The target was the bacterial transcriptional regulator MntR.

Target sequence: MFESGEMYLETILILKKRNSLVRSIDIATELNFSKPSVSRAVGILKDDGYITVDASGAIELTDTGKEVAKYVYEKHKTLTQFFIEIAKVSPETAEEDACRIEHVISDETFQSLKRILEEKKI

Starting antibody Fv, with the heavy chain (HC) and light chain (LC) each numbered sequentially: VH: QVQLQESGPGLVKPSETLSVTCTVSGGSSSIISYSWGWIRQPPGKGLEWIGSIDGTGSTSYNPSLKSRVTISVDTSKNQFSLKLSSVTAADTAVYYCARVIVLNHDLDGGPDGGWFYHWGQGTLVTVSS VL: DIQMTQSPSTLSASVGDSVTITCRASQSVGDDLAWYQQKPGKAPKLLIYKADLLNSGVPSRFSGSGSGTEFTLTISSLQPDDFATYYCQQFYSQPVTFGQGTKLEIK

Predicted structure:
Amino acid sequence: MFESGEMYLETILILKKRNSLVRSIDIATELNFSKPSVSRAVGILKDDGYITVDASGAIELTDTGKEVAKYVYEKHKTLTQFFIEIAKVSPETAEEDACRIEHVISDETFQSLKRILEEKKI
Amino acid sequence: QVQLQESGPGLVKPSETLSVTCTVSGGSSSIISYSWGWIRQPPGKGLEWIGSIDGTGSTSYNPSLKSRVTISVDTSKNQFSLKLSSVTAADTAVYYCARVIVLNHDLDGGPDGGWFYHWGQGTLVTVSS
Amino acid sequence: DIQMTQSPSTLSASVGDSVTITCRASQSVGDDLAWYQQKPGKAPKLLIYKADLLNSGVPSRFSGSGSGTEFTLTISSLQPDDFATYYCQQFYSQPVTFGQGTKLEIK
Repeated sequence: MFESGEMYLETILILKKRNSLVRSIDIATELNFSKPSVSRAVGILKDDGYITVDASGAIELTDTGKEVAKYVYEKHKTLTQFFIEIAKVSPETAEEDACRIEHVISDETFQSLKRILEEKKI
Repeated sequence: QVQLQESGPGLVKPSETLSVTCTVSGGSSSIISYSWGWIRQPPGKGLEWIGSIDGTGSTSYNPSLKSRVTISVDTSKNQFSLKLSSVTAADTAVYYCARVIVLNHDLDGGPDGGWFYHWGQGTLVTVSS
Repeated sequence: DIQMTQSPSTLSASVGDSVTITCRASQSVGDDLAWYQQKPGKAPKLLIYKADLLNSGVPSRFSGSGSGTEFTLTISSLQPDDFATYYCQQFYSQPVTFGQGTKLEIK
């Protein structure tokens, strides 16, 4: 999954909770991204099985796409916690850094950081 | 620097719906992946959590208000809103929006809670005939 | 719901004094506790999170301690700016709840 793809999936998850109908223009408006960039990202996400797009351009998350979006938020919370409790970083910096890192961290590294937190039993 | 600004009606009649909007500006300013909350304070009294919305768009509400509360987000305007229906004089309060820091409590198995890092200035809403 | 009880309700002190405010939880909250300062007509301001971690920009004369059910906020060498109302808040479980507040007044 490319980094911006996770941001698109999170955005679609939020929009679907607010509206029954989500199209590429809604994503472009929500993220303030260009129409060509959004069209390209939507195509990649569709081809990779994270979303479906029907003939009218209506977007739905697949079960896999939903799981990715929810997992990104879990990484956000866990990385924030790690930076606050282990690295002793201020909450604002910790959450901003977590937000950037959650999209690029490998699963192996993330799971290892999560185990360190669990062992500290905070 | 992140700033939160509430805007609300000032005065609401009993049985009507109270609506307050929080606009988020400054800093990284995107509301995606972050959590946001509403807290109220009746004049001269303590603080009560109303509800929160998390980075997935899922809402949590104080059970004492559960059936009357809706929190929603508009990411295009960087806003989130509170609606409280069927208000009475008991709902007169200063309404605060805040950024919530939520940590993962899967280790303990309980629901995730959070603390309020940045607060708006508050807006007074009076419920009166 | 987890009830948070603060003591005392009102505390009078002089500039230069050291004071301690106590917060008790009705069940264990681990270290999931925050402290806020609120001045009249202003929003609460975060002082301490995770029971003992000082928020950025908060003077080092503020400190927190405790875990489980008993927590304290200590303010050493009181300054005029410290006269305010203080709230504790648990964030172990929802609904998150606040103490009733402690008003710190100038003697």

All structures and outcomes described here were computed, so "help" and "hurt" refer to predictions about the interface and not to measured binding.

The first mutant combined HC Asn104→His and HC Tyr117→Asp in CDR-H3. Asn104 had rested against MntR Lys77 and hydrogen-bonded to Thr78 and Gln81, while Tyr117 had covered MntR Pro91 and Glu92. The pair was expected to hurt, and the starting design remained the baseline. The pose shifted, HC His104 kept only a backbone hydrogen bond to Gln81, and HC Asp117 found no stable partner. A small acid is probably a poor substitute for a ring beside proline and glutamate, although neither replacement was isolated.

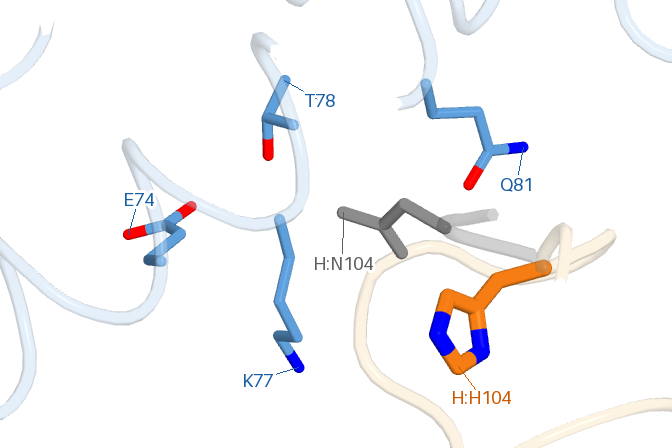
HC Asn104→His near MntR Glu74, Lys77, Thr78 and Gln81, with the old side chain gray, the new one orange and target residues blue. These views use one predicted model apiece and draw its polar contacts as dashes; the description keeps to bonds found in a majority of the models.

HC Asn104→Lys altered the same neighbor of MntR Lys77, Thr78 and Gln81 on its own. It was expected to hurt severely and was discarded. The complex could not be modelled reliably, but in the starting pose a lysine would plausibly have lost the amide's bond to Thr78 and put a positive charge beside Lys77.

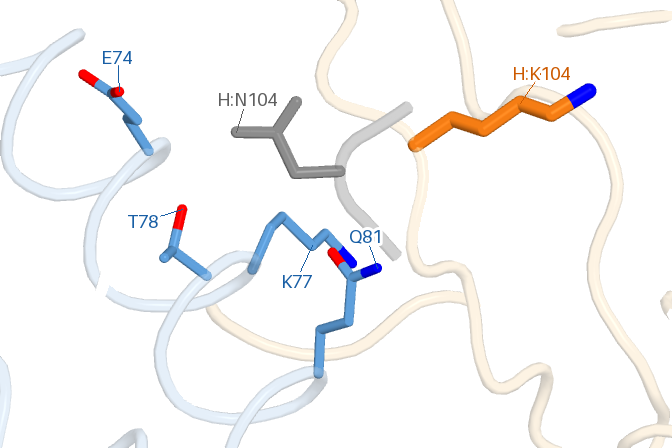
HC Asn104→Lys with MntR Glu74, Lys77, Thr78 and Gln81.

Another mutant joined HC Gly57→Glu and HC Ser58→Arg in CDR-H2 with HC Arg99→Tyr in CDR-H3. Gly57 had grazed MntR Ile14 and Lys17, Ser58 had hydrogen-bonded to Lys17, and Arg99 had formed a salt bridge with MntR Glu95. The set was expected to hurt greatly and was dropped. No dependable pose emerged, leaving crowding or charge repulsion near Lys17 as untested explanations.

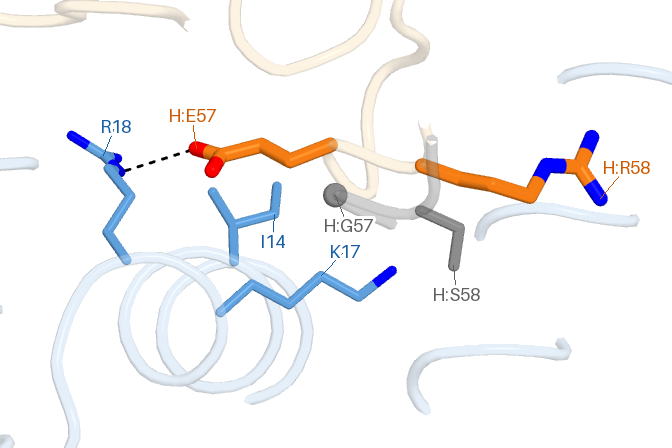
HC Gly57→Glu and HC Ser58→Arg beside MntR Ile14, Lys17 and Arg18.

HC Ser33→Tyr in CDR-H1 was tested with HC Arg99→Asp and HC Asn104→Lys. Ser33 had hydrogen-bonded to MntR Glu10 and, through the backbone, His76; the other two had engaged MntR Glu95 and the Lys77, Thr78 and Gln81 patch, respectively. This combination was expected to help and became the baseline. In a shifted pose, HC Tyr33 hydrogen-bonded to MntR Glu10 and Glu102 and nestled among Glu10, Tyr73, His76, Glu95 and Cys99. HC Asp99 had no lasting contact, and HC Lys104 lay against the like-charged MntR Lys121. Tyrosine's ring and hydroxyl offered the likeliest explanation, though the three changes were not separated. Lys104, costly alone, was evidently tolerated in this setting.

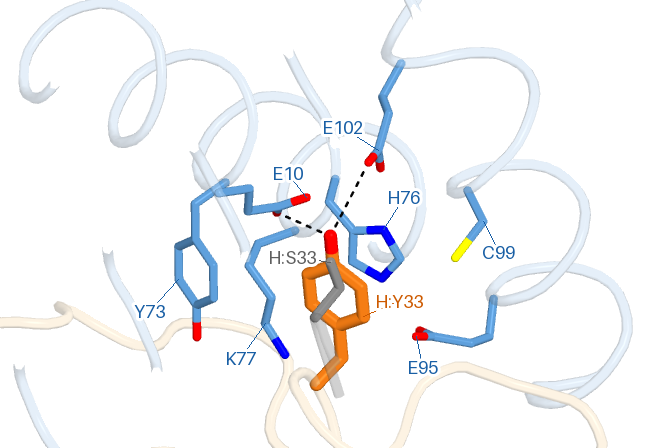
HC Ser33→Tyr among MntR Glu10, Tyr73, His76, Lys77, Glu95, Cys99 and Glu102.

HC Tyr33→Arg, at the center of that cluster, was paired with LC Leu53→Phe, a CDR-L2 position that had leaned on MntR Lys88. Together they were expected to hurt badly, so neither was kept. HC Arg33 only skimmed MntR Lys77 and Glu95, while LC Phe53 touched Glu85 as well as Lys88. The extra light-chain contact apparently could not make up for the vacated tyrosine site.

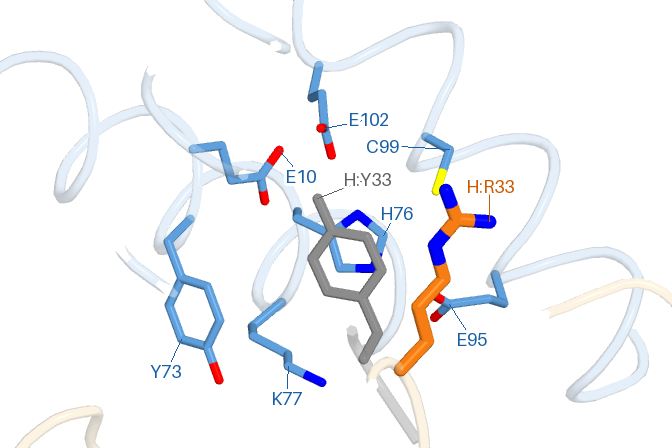
HC Tyr33→Arg with MntR Glu10, Tyr73, His76, Glu95 and Glu102.

The next mutant carried HC Ser29→Arg, HC Ile32→Trp and HC Leu103→Gln. Ser29 had brushed MntR Glu95 and Glu96, Ile32 had lain against Ile14, and Leu103 against Gln81 and Glu85. Expected to hurt by a wide margin, it left the baseline unchanged. HC Arg29 reached MntR Cys99, and HC Trp32 spread over Ile14, Leu15, Arg18 and Glu30, hydrogen-bonding to the last. However, HC Gln103 made only a backbone bond to Gln81, and HC Tyr33 lost its bond to Glu102. The added bulk may have disturbed CDR-H1 while the polar glutamine gave up useful packing.

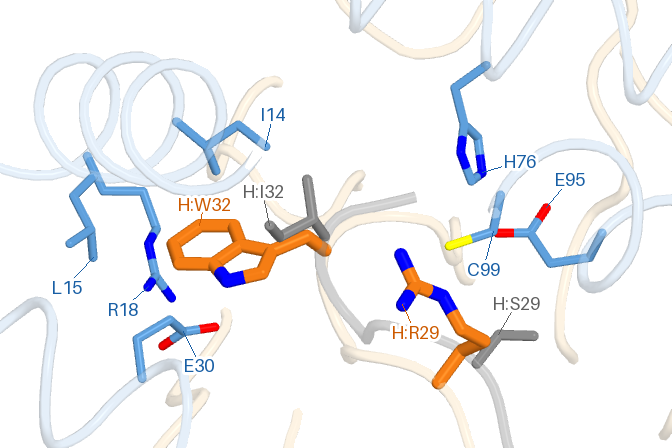
HC Ile32→Trp and HC Ser29→Arg near MntR Ile14, Leu15, Arg18, Glu30, Glu95 and Cys99.

HC Ser29→Asp, HC Ile31→Val and HC Ile101→Val were then combined. Ser29 had lain at the fringe of MntR Glu95 and Glu96, Ile31 at the fringe of Arg18 and Glu30, and Ile101 against Pro91. They were expected to hurt heavily and were set aside. The binder could not be placed with confidence; an acid facing two glutamates and a shorter side chain over Pro91 were both possible causes.

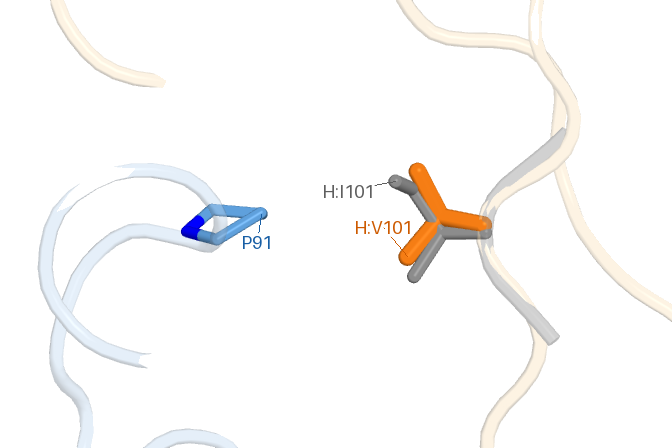
HC Ile101→Val beside MntR Pro91, with the mutant laid onto the baseline's pose.

HC Tyr33→Arg was also tested alone, removing the ring that had bridged MntR Glu10 and Glu102 beside Tyr73 and His76. This replacement was expected to hurt, and tyrosine stayed. HC Arg33 formed salt bridges with both glutamates and bonded to His76 and Lys77, but lacked the packing with Tyr73, Glu95 and Cys99. Matching the site's charge therefore seemed less valuable than filling it with a ring. The larger loss in the earlier double mutant suggested that LC Phe53 had added a cost there.

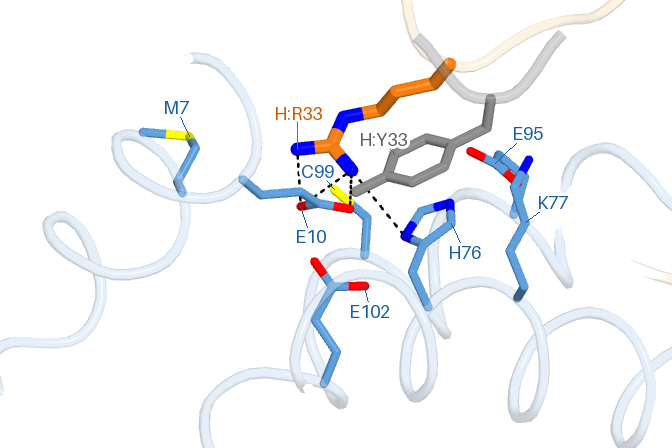
HC Tyr33→Arg near MntR Met7, Glu10, His76, Lys77, Glu95, Cys99 and Glu102.

The reversion HC Tyr33→Ser, at the same site, accompanied HC His105→Leu, whose histidine had touched MntR Tyr73. The mutant was expected to hurt considerably and was not retained. HC Ser33 scarcely reached MntR Glu95, whereas HC Leu105 met Tyr73, Glu74 and Lys77. The salt bridge from HC Asp108 to MntR Lys17 also disappeared. Serine was probably too short for this site, though the leucine may have shared responsibility.

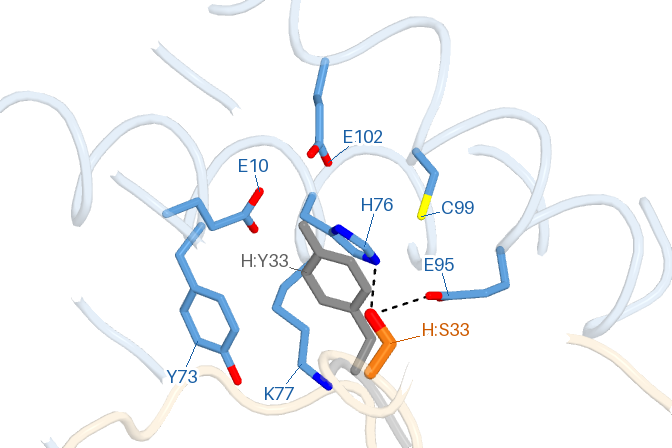
HC Tyr33→Ser with MntR Glu10, Tyr73, His76, Glu95 and Glu102.

HC Tyr33→Leu exchanged the same ring and its two glutamate bonds for an aliphatic group, alongside HC His118→Asn at a marginal contact with MntR Glu92. These replacements were expected to hurt, and the baseline stood. HC Leu33 touched only MntR Glu95, and HC Asn118 had no consistent partner. Hydrophobicity alone appeared insufficient in so polar a site.

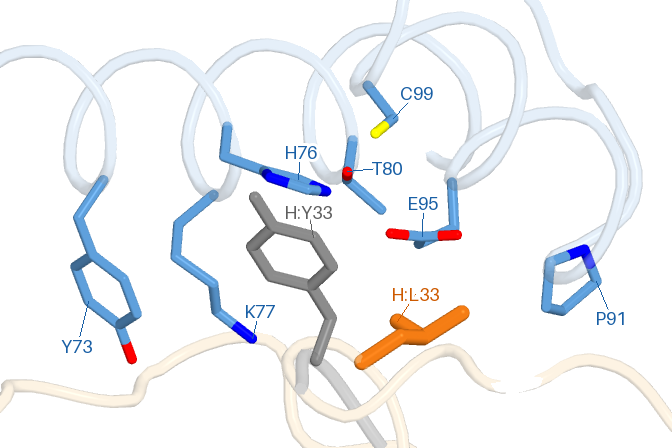
HC Tyr33→Leu near MntR Tyr73, His76, Lys77, Glu95 and Cys99.

In HC Leu103→Gly with LC Tyr49→Phe, the leucine had contacted MntR Gln81 and Glu85, and the framework tyrosine MntR Pro91. The pair was expected to hurt markedly and was abandoned. HC Gly103 made just a backbone bond to Gln81, and LC Phe49 lay against Ile84 instead of Pro91. As with glutamine at HC 103, lost leucine packing was a plausible but unisolated cause.

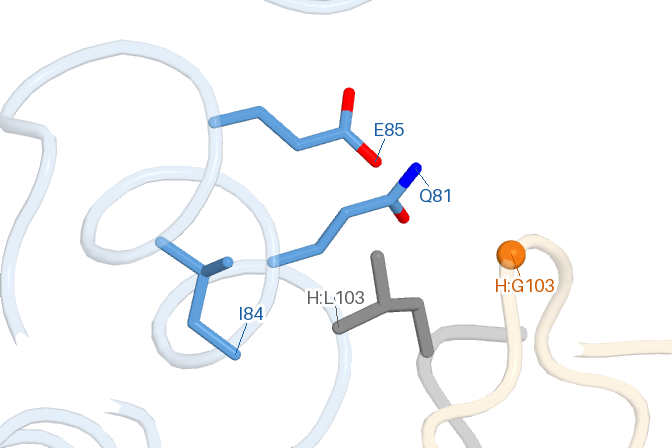
HC Leu103→Gly beside MntR Gln81, Ile84 and Glu85.

A further mutant comprised HC Tyr33→His, HC Gly55→Ala and HC Lys104→Ser. Tyr33 had spanned MntR Glu10 and Glu102, Gly55 had made a backbone bond to Arg18, and Lys104 had abutted Lys121. The trio was expected to hurt and was not adopted. HC His33 hydrogen-bonded to MntR Glu10, His76 and Glu95 and stayed against Tyr73, but missed Glu102. HC Ala55 preserved the Arg18 bond, and HC Ser104 made backbone bonds to Gln81 and Lys121. The shorter reach of histidine may have outweighed any relief of charge repulsion.

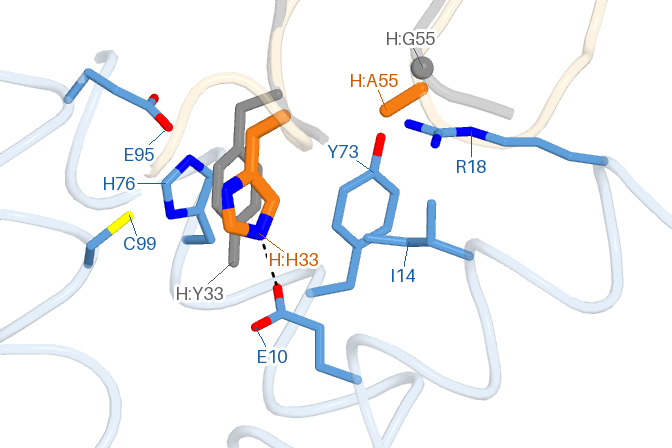
HC Tyr33→His and HC Gly55→Ala with MntR Glu10, Ile14, Arg18, Tyr73, His76 and Glu95.

LC Lys50→Leu changed a CDR-L2 residue that had lain along MntR Glu85 and formed a salt bridge with it. By itself it was expected to hurt severely, so lysine was retained. No trustworthy pose was obtained, consistent with the exposed glutamate favoring a charged partner over a branched hydrocarbon.

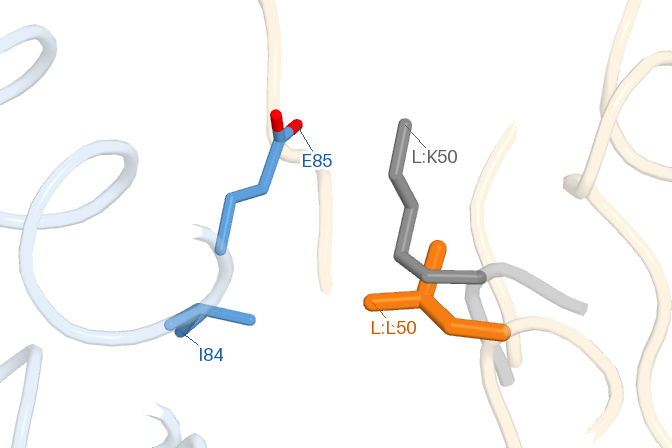
LC Lys50→Leu next to MntR Ile84 and Glu85.

HC Ile31→Trp enlarged a CDR-H1 residue that had only grazed MntR Arg18 and Glu30. It was expected to help and was carried into the baseline. HC Trp31 made a backbone hydrogen bond to MntR Glu30, HC Ile32 gained contact with Thr11, and HC His105 moved from Tyr73 to Lys77. With no packing seen between the indole and the target, the benefit may have come from reseating the loop.

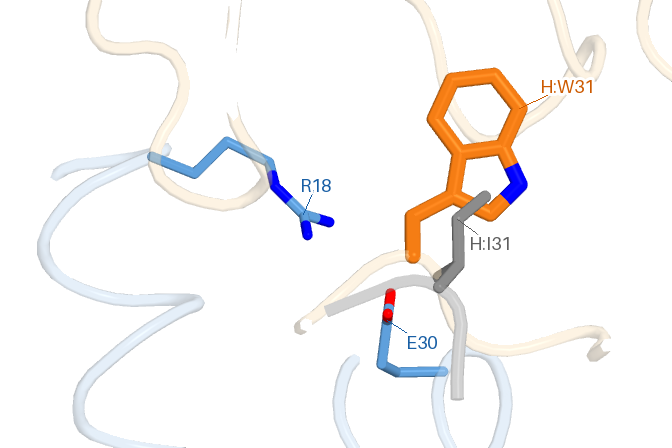
HC Ile31→Trp near MntR Arg18 and Glu30.

HC Tyr34→Gly and HC Gly113→Pro altered CDR-H1 and CDR-H3 positions that had no persistent target contact in the baseline. The two were expected to help, and both were kept. Neither new residue engaged MntR, but HC Ile32 traded Thr11 for Glu10, HC Tyr33 lost Glu95 and gained a backbone bond to Lys77, and HC Thr75 hydrogen-bonded to Glu30 as HC Trp31 let go of it. These exchanges did not clearly explain the gain, which may have reflected altered loop shape or stiffness.

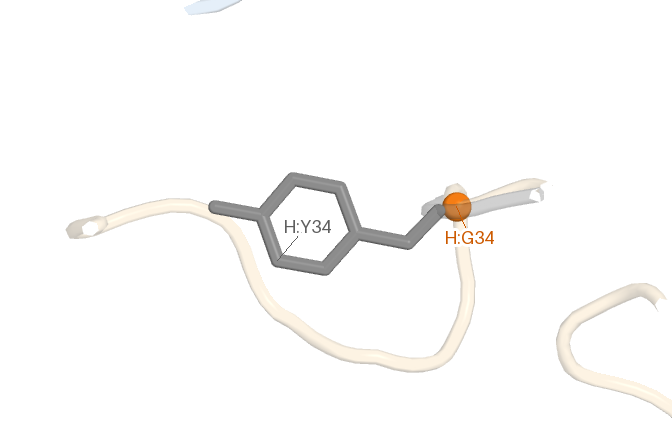
HC Tyr34→Gly, with no MntR residue close enough to be drawn.

LC Tyr49→Leu and LC Lys50→Arg replaced the residues resting on MntR Pro91 and Glu85, respectively. This mutant was expected to hurt substantially and was not carried forward. LC Arg50 formed a salt bridge with Glu85, and HC Tyr117 and His118 gained contacts with Glu92. However, LC Leu49 merely brushed Ile84, which HC Leu103 no longer touched. Poorer coverage of Ile84 and Pro91 probably outweighed the new polar contacts.

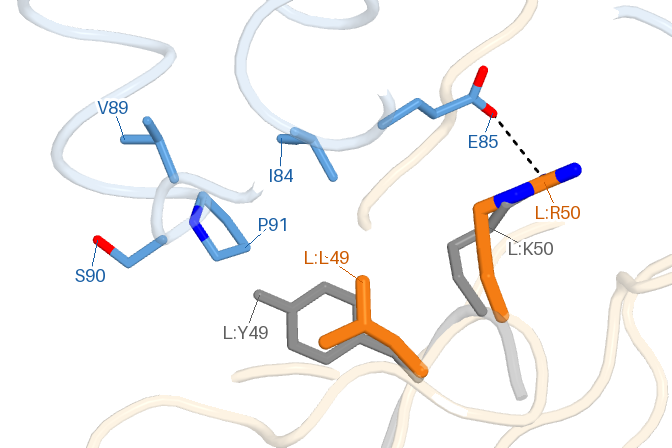
LC Tyr49→Leu and LC Lys50→Arg with MntR Ile84, Glu85, Val89, Ser90 and Pro91.

The best design thus carried HC Ile31→Trp, Ser33→Tyr, Tyr34→Gly, Arg99→Asp, Asn104→Lys and Gly113→Pro, with the light chain unchanged. Together they were expected to help greatly relative to the start, and the interface was modelled with confidence.

Its sequence was: VH: QVQLQESGPGLVKPSETLSVTCTVSGGSSSWIYGSWGWIRQPPGKGLEWIGSIDGTGSTSYNPSLKSRVTISVDTSKNQFSLKLSSVTAADTAVYYCADVIVLKHDLDGGPDPGWFYHWGQGTLVTVSS VL: DIQMTQSPSTLSASVGDSVTITCRASQSVGDDLAWYQQKPGKAPKLLIYKADLLNSGVPSRFSGSGSGTEFTLTISSLQPDDFATYYCQQFYSQPVTFGQGTKLEIK

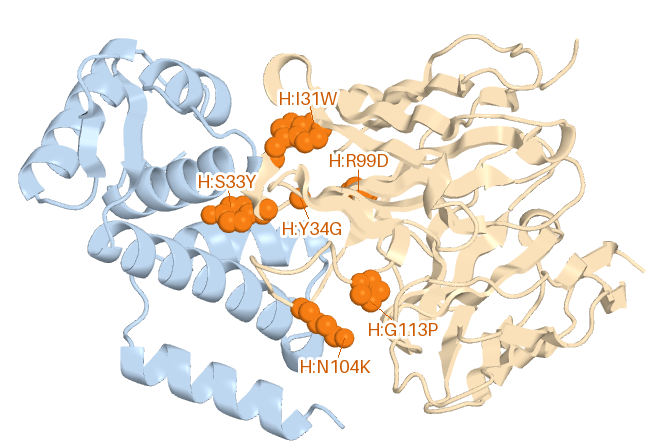
The final complex, with MntR pale blue, the binder pale orange and side chains that differ from the start shown as orange spheres.

Overall, the predictions favored tyrosine at HC 33, with its ring against MntR Tyr73 and His76 and hydrogen bonds to Glu10 and Glu102. They also favored lysine at LC 50 beside MntR Glu85. Less directly, they supported leucine at HC 103 across MntR Gln81, Ile84 and Glu85, and hydrophobic or aromatic cover for MntR Pro91 from HC Ile101, HC Tyr117 and LC Tyr49. On the other flank, HC Ile32 and Thr56 covered MntR Ile14, HC Gly55, Thr56 and Thr75 hydrogen-bonded to Arg18, and HC Asp108 paired with Lys17. Tryptophan at HC 31 and the combination of HC Gly34 and Pro113 were favored, apparently through indirect effects. The predictions argued against shorter or nonaromatic residues at HC 33, leucine at LC 50, and giving up packing around MntR Ile84 and Pro91, even in exchange for a salt bridge.